Substitutions in a minibinder against ribonuclease VapC

The target is ribonuclease VapC from Actinomycetes.

Target sequence: MIVVDASALVEWMTDAAGRSDDVAVLLARDAHWVATEHLLVEAMSAFRGLWLGGGLDDAQFDELARRLASYELDVWPTRPLLPRIRELAHNATTYDAAYIALAEEVGAPLVTTDAKLAAVPGIRCTILGP

Starting binder sequence: GNKAEVDELYFAEHKGDLYLVFILRIERPDGRIKFRVDAFEIKDEESLRRALEEVERIVEASQ

The two are predicted to dock like this:
Amino acid sequence: MIVVDASALVEWMTDAAGRSDDVAVLLARDAHWVATEHLLVEAMSAFRGLWLGGGLDDAQFDELARRLASYELDVWPTRPLLPRIRELAHNATTYDAAYIALAEEVGAPLVTTDAKLAAVPGIRCTILGP
Amino acid sequence: GNKAEVDELYFAEHKGDLYLVFILRIERPDGRIKFRVDAFEIKDEESLRRALEEVERIVEASQ
Repeated sequence: MIVVDASALVEWMTDAAGRSDDVAVLLARDAHWVATEHLLVEAMSAFRGLWLGGGLDDAQFDELARRLASYELDVWPTRPLLPRIRELAHNATTYDAAYIALAEEVGAPLVTTDAKLAAVPGIRCTILGP
Repeated sequence: GNKAEVDELYFAEHKGDLYLVFILRIERPDGRIKFRVDAFEIKDEESLRRALEEVERIVEASQ
């Protein structure tokens, strides 16, 4: 299994930073995608940002929303992760800490476009990035 | 059963290595659609042939 964050999923789906191919290879490591409860909302927020900025038209945003809804994700509850998120608060954003905590909990690597998360002190998961 | 079809099949480079990326679209009997992503490292003609055979096996197994 792999934990997928919103940055990886959005980049794979939109190629906004030109790294979609790299991310596709990372996502293909395992067919069992594990996610936080907020992954889909965070991804939709990123699509909305691209759309507001002129990077997507209405039809592209509609298609991205339909495809996002179709991906099979193993969504895990956030409540058990809160103590670990709190421990990471000095060194990671709350969203990043949630993905890290989930990857640690399930014993799986985290796929992200921010490979520098591997430098967050005290993490106990592998970080995979382009 | 399910209806499975190749959504995308293309070459990608990642950290200097070549991959065949495969995206499968699986339509369940209830009409819901699932996507699956696989990638195969391609080093030569033989690895390409094996990757294409594996793509066919996965499509068959997903139906």

Every structure and outcome here is a computed prediction, and none has been measured in an experiment.

Problem. The starting binder, our first baseline, has no reliably predicted position on the target, so its Tyr19 and Lys34 have no assignable partners. What does Y19V/K34Y do?

Solution. The pair is computed to be unfavorable and is dropped. The binder's position remains uncertain, and neither substitution can be blamed separately.

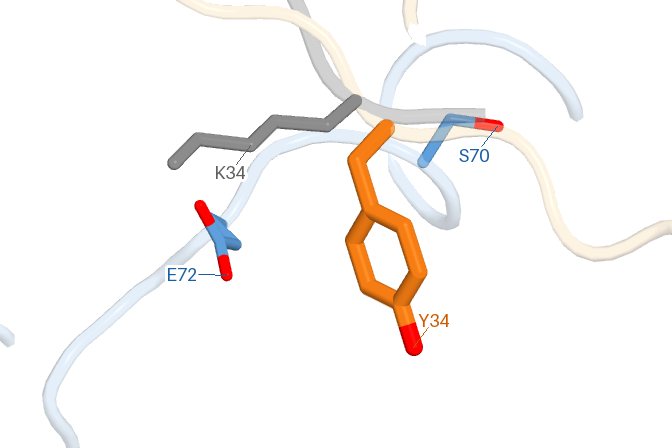
K34Y near target Ser70 and Glu72, with the old side chain gray, the new one orange and target residues blue. The close-ups each come from a single predicted structure, whose polar contacts are dashed; the text follows the consensus of the predictions, so the two can differ.

Problem. Binder Lys15 lies in a loop, also without known partners. How does K15P fare?

Solution. The modelled interface deteriorates. Proline restricts the backbone, but with no dependable placement before or after, contacts cannot explain the result.

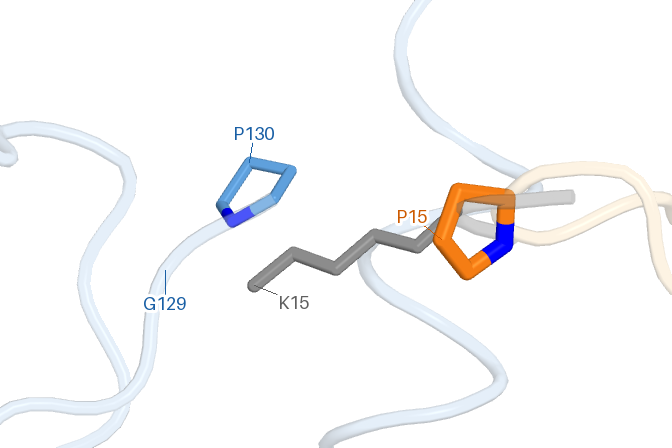
K15P with target Gly129 and Pro130.

Problem. Val37, on the binder's third strand, has no established contacts either. What follows from V37L?

Solution. The substitution is predicted to be beneficial and enters the baseline. The binder now has a defined position, with Leu37 against target Trp12, Ala24, Leu27, Ala28 and Trp33. Leucine's extra reach probably lets it anchor in this hydrophobic patch.

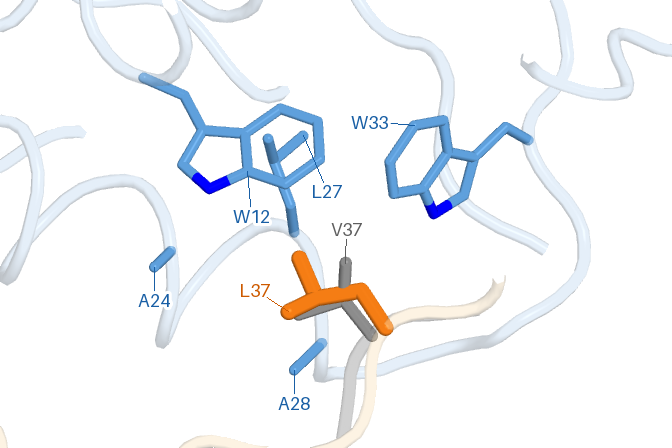
V37L with target Trp12, Ala24, Leu27, Ala28 and Trp33.

Problem. On the binder's first strand, Phe11 grazes target Asp21 and Glu13 grazes target Asp22. What is the effect of F11L/E13I?

Solution. It is predicted to be neutral, and the baseline stands. Both contacts remain marginal, which suggests peripheral positions. Binder Lys15 gains a hydrogen bond to the backbone of target Gly129, without evident benefit.

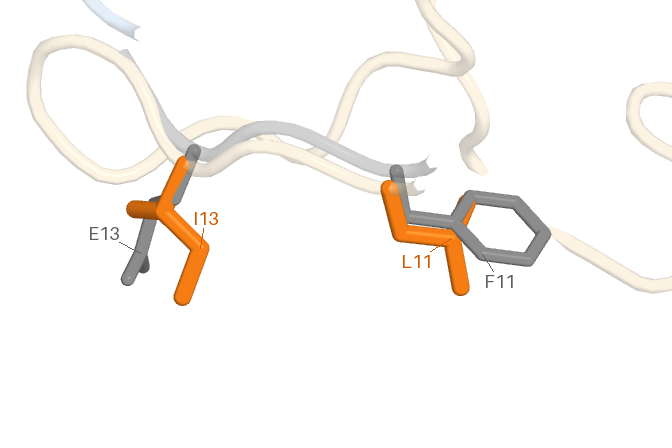
F11L/E13I, with no target residue near enough to draw.

Problem. Binder Ala12, on the same strand, rests against target Asp21. What happens with A12F?

Solution. The modelled interface deteriorates sharply, and the variant is discarded. The binder loses its defined position, probably because a phenyl ring cannot fit where a methyl group sat.

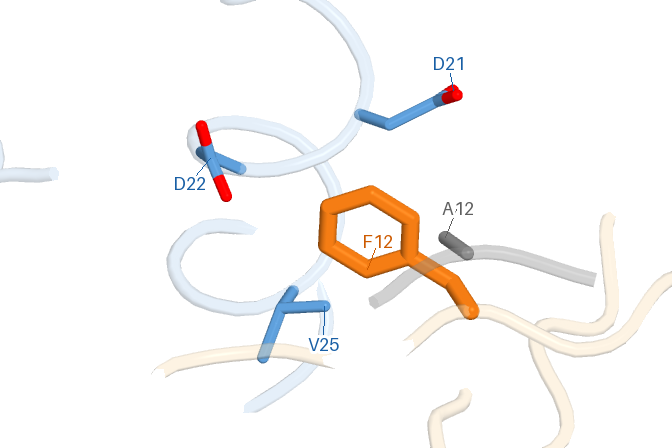
A12F with target Asp21, Asp22 and Val25.

Problem. Ile23, on the binder's second strand, lightly touches target Trp12. Does I23V change anything?

Solution. The prediction is essentially unchanged, so isoleucine stays. Valine brushes target Trp12 and Arg67, and a slightly smaller branched hydrocarbon seems to serve equally well.

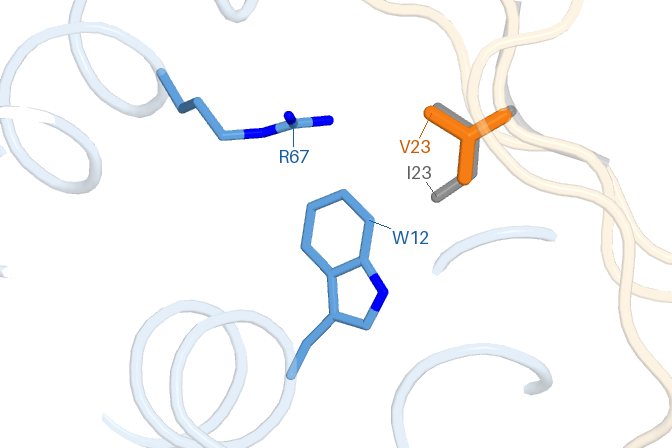
I23V with target Trp12 and Arg67.

Problem. Binder Arg28, on the second strand, forms a salt bridge with target Glu72. What does R28N do?

Solution. It is computed to be neutral and is not adopted. Asn28 makes no lasting contact, while binder Ile23 settles against target Trp12. The bridge may contribute little, or the added packing may offset its loss.

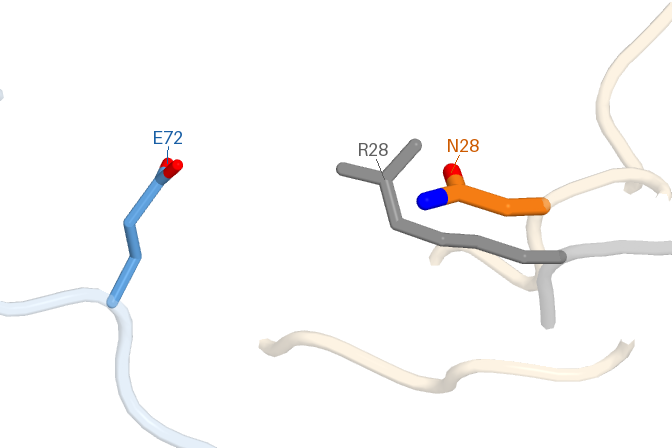
R28N with target Glu72.

Problem. His14, on the binder's first strand, hydrogen-bonds to target Asp22 and lies against Asp22, Val25 and Leu26. How does H14E compare?

Solution. This variant is predicted to be deleterious, and histidine is retained. No reliable placement survives. Glutamate likely repels target Asp22 and lacks the ring that covered the two hydrophobic residues.

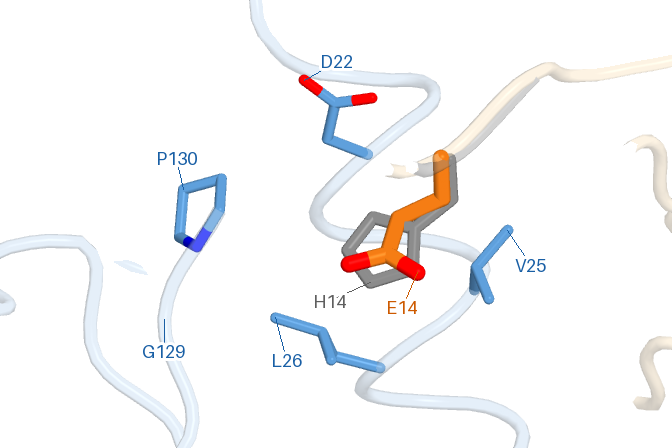
H14E with target Asp22, Val25 and Leu26.

Problem. Binder Ala12 contacts target Asp21. What comes of A12M, which introduces a flexible side chain?

Solution. It is computed to be strongly unfavorable and is rejected. As with phenylalanine, the binder's position becomes uncertain, suggesting that flexibility cannot make up for excess size.

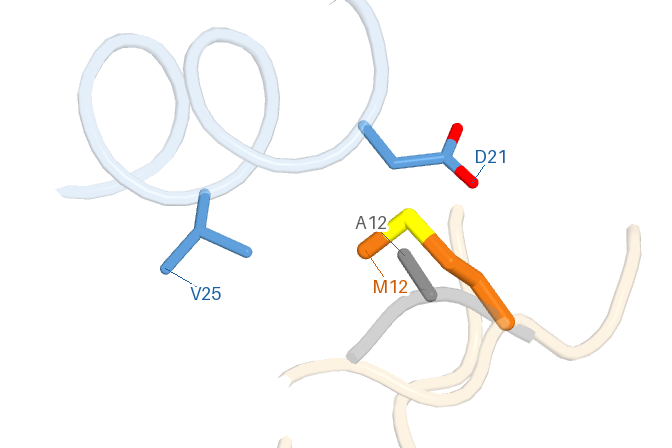
A12M with target Asp21 and Val25.

Problem. Tyr10, on the binder's first strand, makes glancing contacts with target Trp12, Asp21 and Ala24. What is expected of Y10N?

Solution. The modelled interface deteriorates, so tyrosine stays. Asn10 has no persistent partner. The ring may help cover the edge of the hydrophobic patch, which a short polar side chain cannot do.

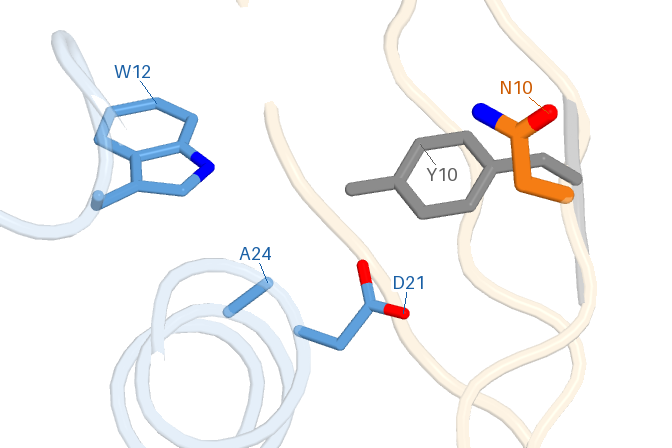
Y10N with target Trp12, Asp21 and Ala24.

Problem. Binder Tyr19, on the second strand, leans on target Val25. How does Y19L fare?

Solution. It is predicted to be highly deleterious and is set aside. The binder no longer has a dependable position. Leucine is hydrophobic too, so tyrosine's reach or flat ring probably matters. The earlier Y19V variant agrees, though it also changed position 34.

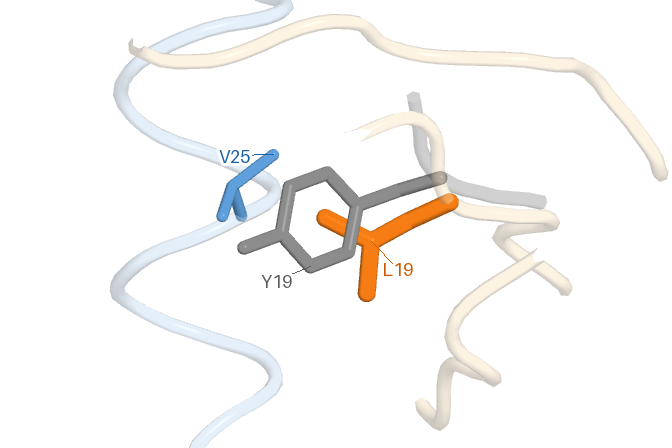
Y19L with target Val25.

Problem. Binder Ile23 just reaches target Trp12. What does I23K bring?

Solution. The substitution is computed to be unfavorable, leaving the baseline as it is. Placement becomes unreliable. A positive charge may be poorly accommodated at this partly hydrophobic site near target Arg67.

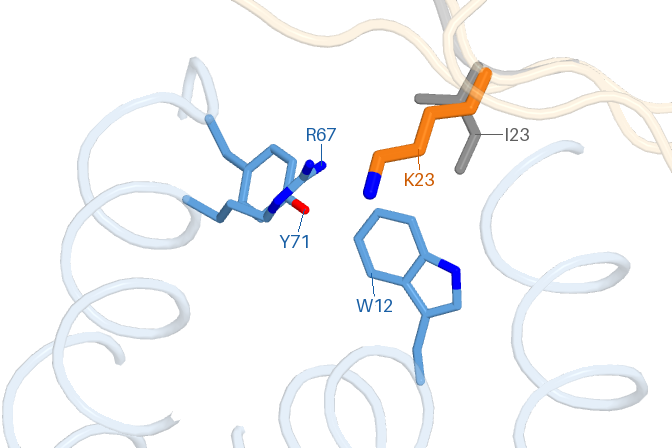
I23K with target Trp12, Arg67 and Tyr71.

Problem. Binder Lys34, on the third strand, lies against target Glu72 and forms a salt bridge with it. Ser62, in the binder's helix, has no regular target contact. What results from K34V/S62N?

Solution. The modelled interface improves, and both substitutions join the baseline. Val34 still touches Glu72, without the bridge, and Asn62 has no steady partner. Valine's preference for strands might help, but the contacts do not explain the gain, and neither substitution is tested alone.

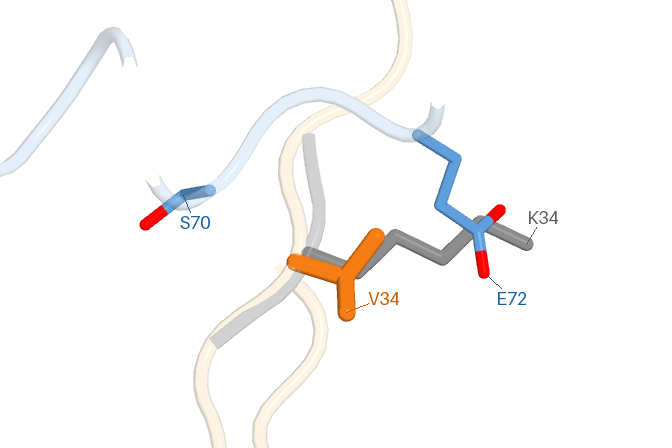
K34V with target Ser70 and Glu72.

Problem. Binder Glu13 skims target Asp21 and Asp22. What does removing its charge through E13N do?

Solution. The change is predicted to be neutral and is not kept. Asparagine makes the same faint contacts. Together with the isoleucine variant, this suggests that charge matters little here.

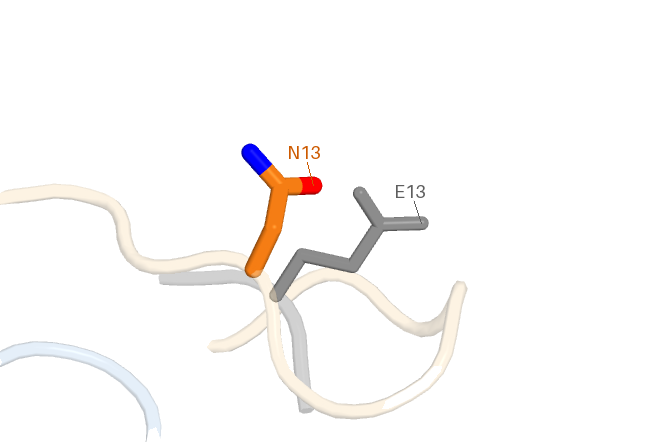
E13N, with no target residue within drawing range.

Problem. Phe35, on the binder's third strand, lies against target Arg67, Ser70 and Tyr71 and shares a backbone hydrogen bond with Ser70. What is the outcome of F35R?

Solution. It is computed to be strongly favorable and is carried forward. Arg35 preserves those contacts and adds another hydrogen bond to Ser70. Salt bridges also appear from binder Glu8 to target Arg67 and from binder Arg36 to target Glu72. This polar network plausibly outweighs the repulsion between Arg35 and target Arg67.

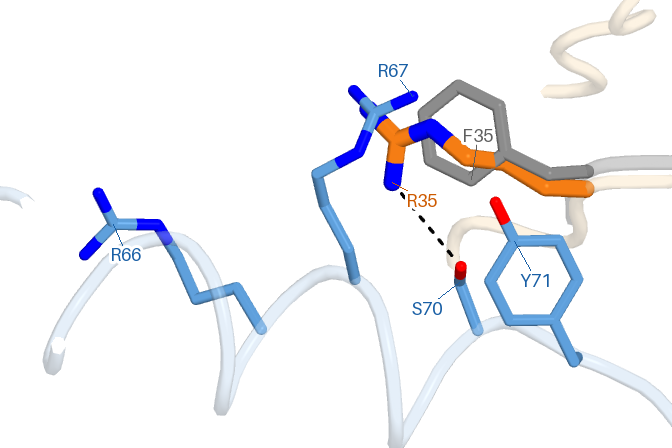
F35R with target Arg66, Arg67, Ser70 and Tyr71.

Problem. In the current baseline, binder Ile23 sits against target Trp12. How does I23Y compare?

Solution. The modelled interface deteriorates severely, and isoleucine remains. The binder cannot be placed reliably. Given the valine and lysine results, this site seems to suit compact, nonpolar side chains, and tyrosine is probably too bulky.

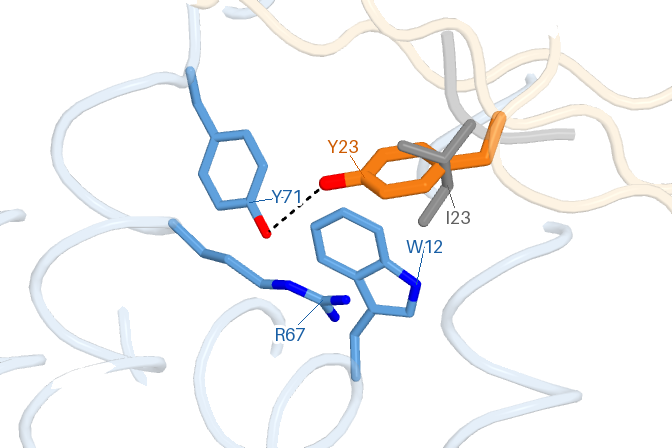
I23Y with target Trp12, Arg67 and Tyr71.

Problem. Binder Ala12 still adjoins target Asp21. What about A12Y, whose hydroxyl could hydrogen-bond to an aspartate?

Solution. It is predicted to be strongly deleterious and is not retained. The defined position is lost, as with phenylalanine and methionine, so crowding is the likely common cause.

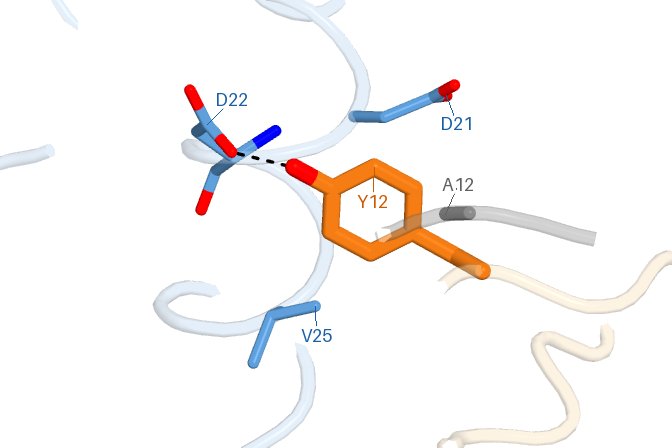
A12Y with target Asp21, Asp22 and Val25.

The best design carries K34V/F35R/V37L/S62N. Its interface is confidently predicted and is computed to be far more favorable than that of the start.

Final binder sequence: GNKAEVDELYFAEHKGDLYLVFILRIERPDGRIVRRLDAFEIKDEESLRRALEEVERIVEANQ

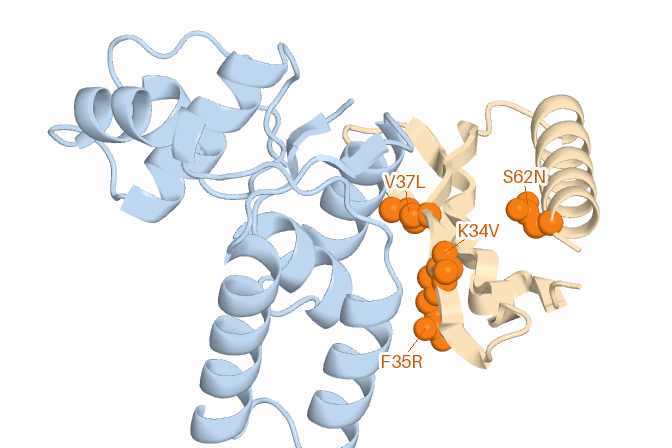
The final complex, with the target pale blue, the binder pale orange and side chains that differ from the start as orange spheres.

The predictions favor a hydrophobic anchor, binder Leu37, in the patch formed by target Trp12, Ala24, Leu27, Ala28 and Trp33. Nearby, they favor isoleucine or valine at binder position 23 and tyrosine at 10. Along the target helix bearing Asp21 to Leu26, they favor a small Ala12, a hydrogen-bonding His14 and an aromatic Tyr19 on the binder.

On the polar side, they favor binder Arg35 hydrogen-bonded to target Ser70, with binder Asp7 and Glu8 pairing with target Arg67, and binder Arg36 and Val34 meeting target Glu72. Binder positions 11, 13 and 28 tolerate the replacements tried. The predictions argue against bulk at binder position 12, glutamate at 14, lysine or tyrosine at 23, and replacing the rings at 10 and 19 with smaller side chains.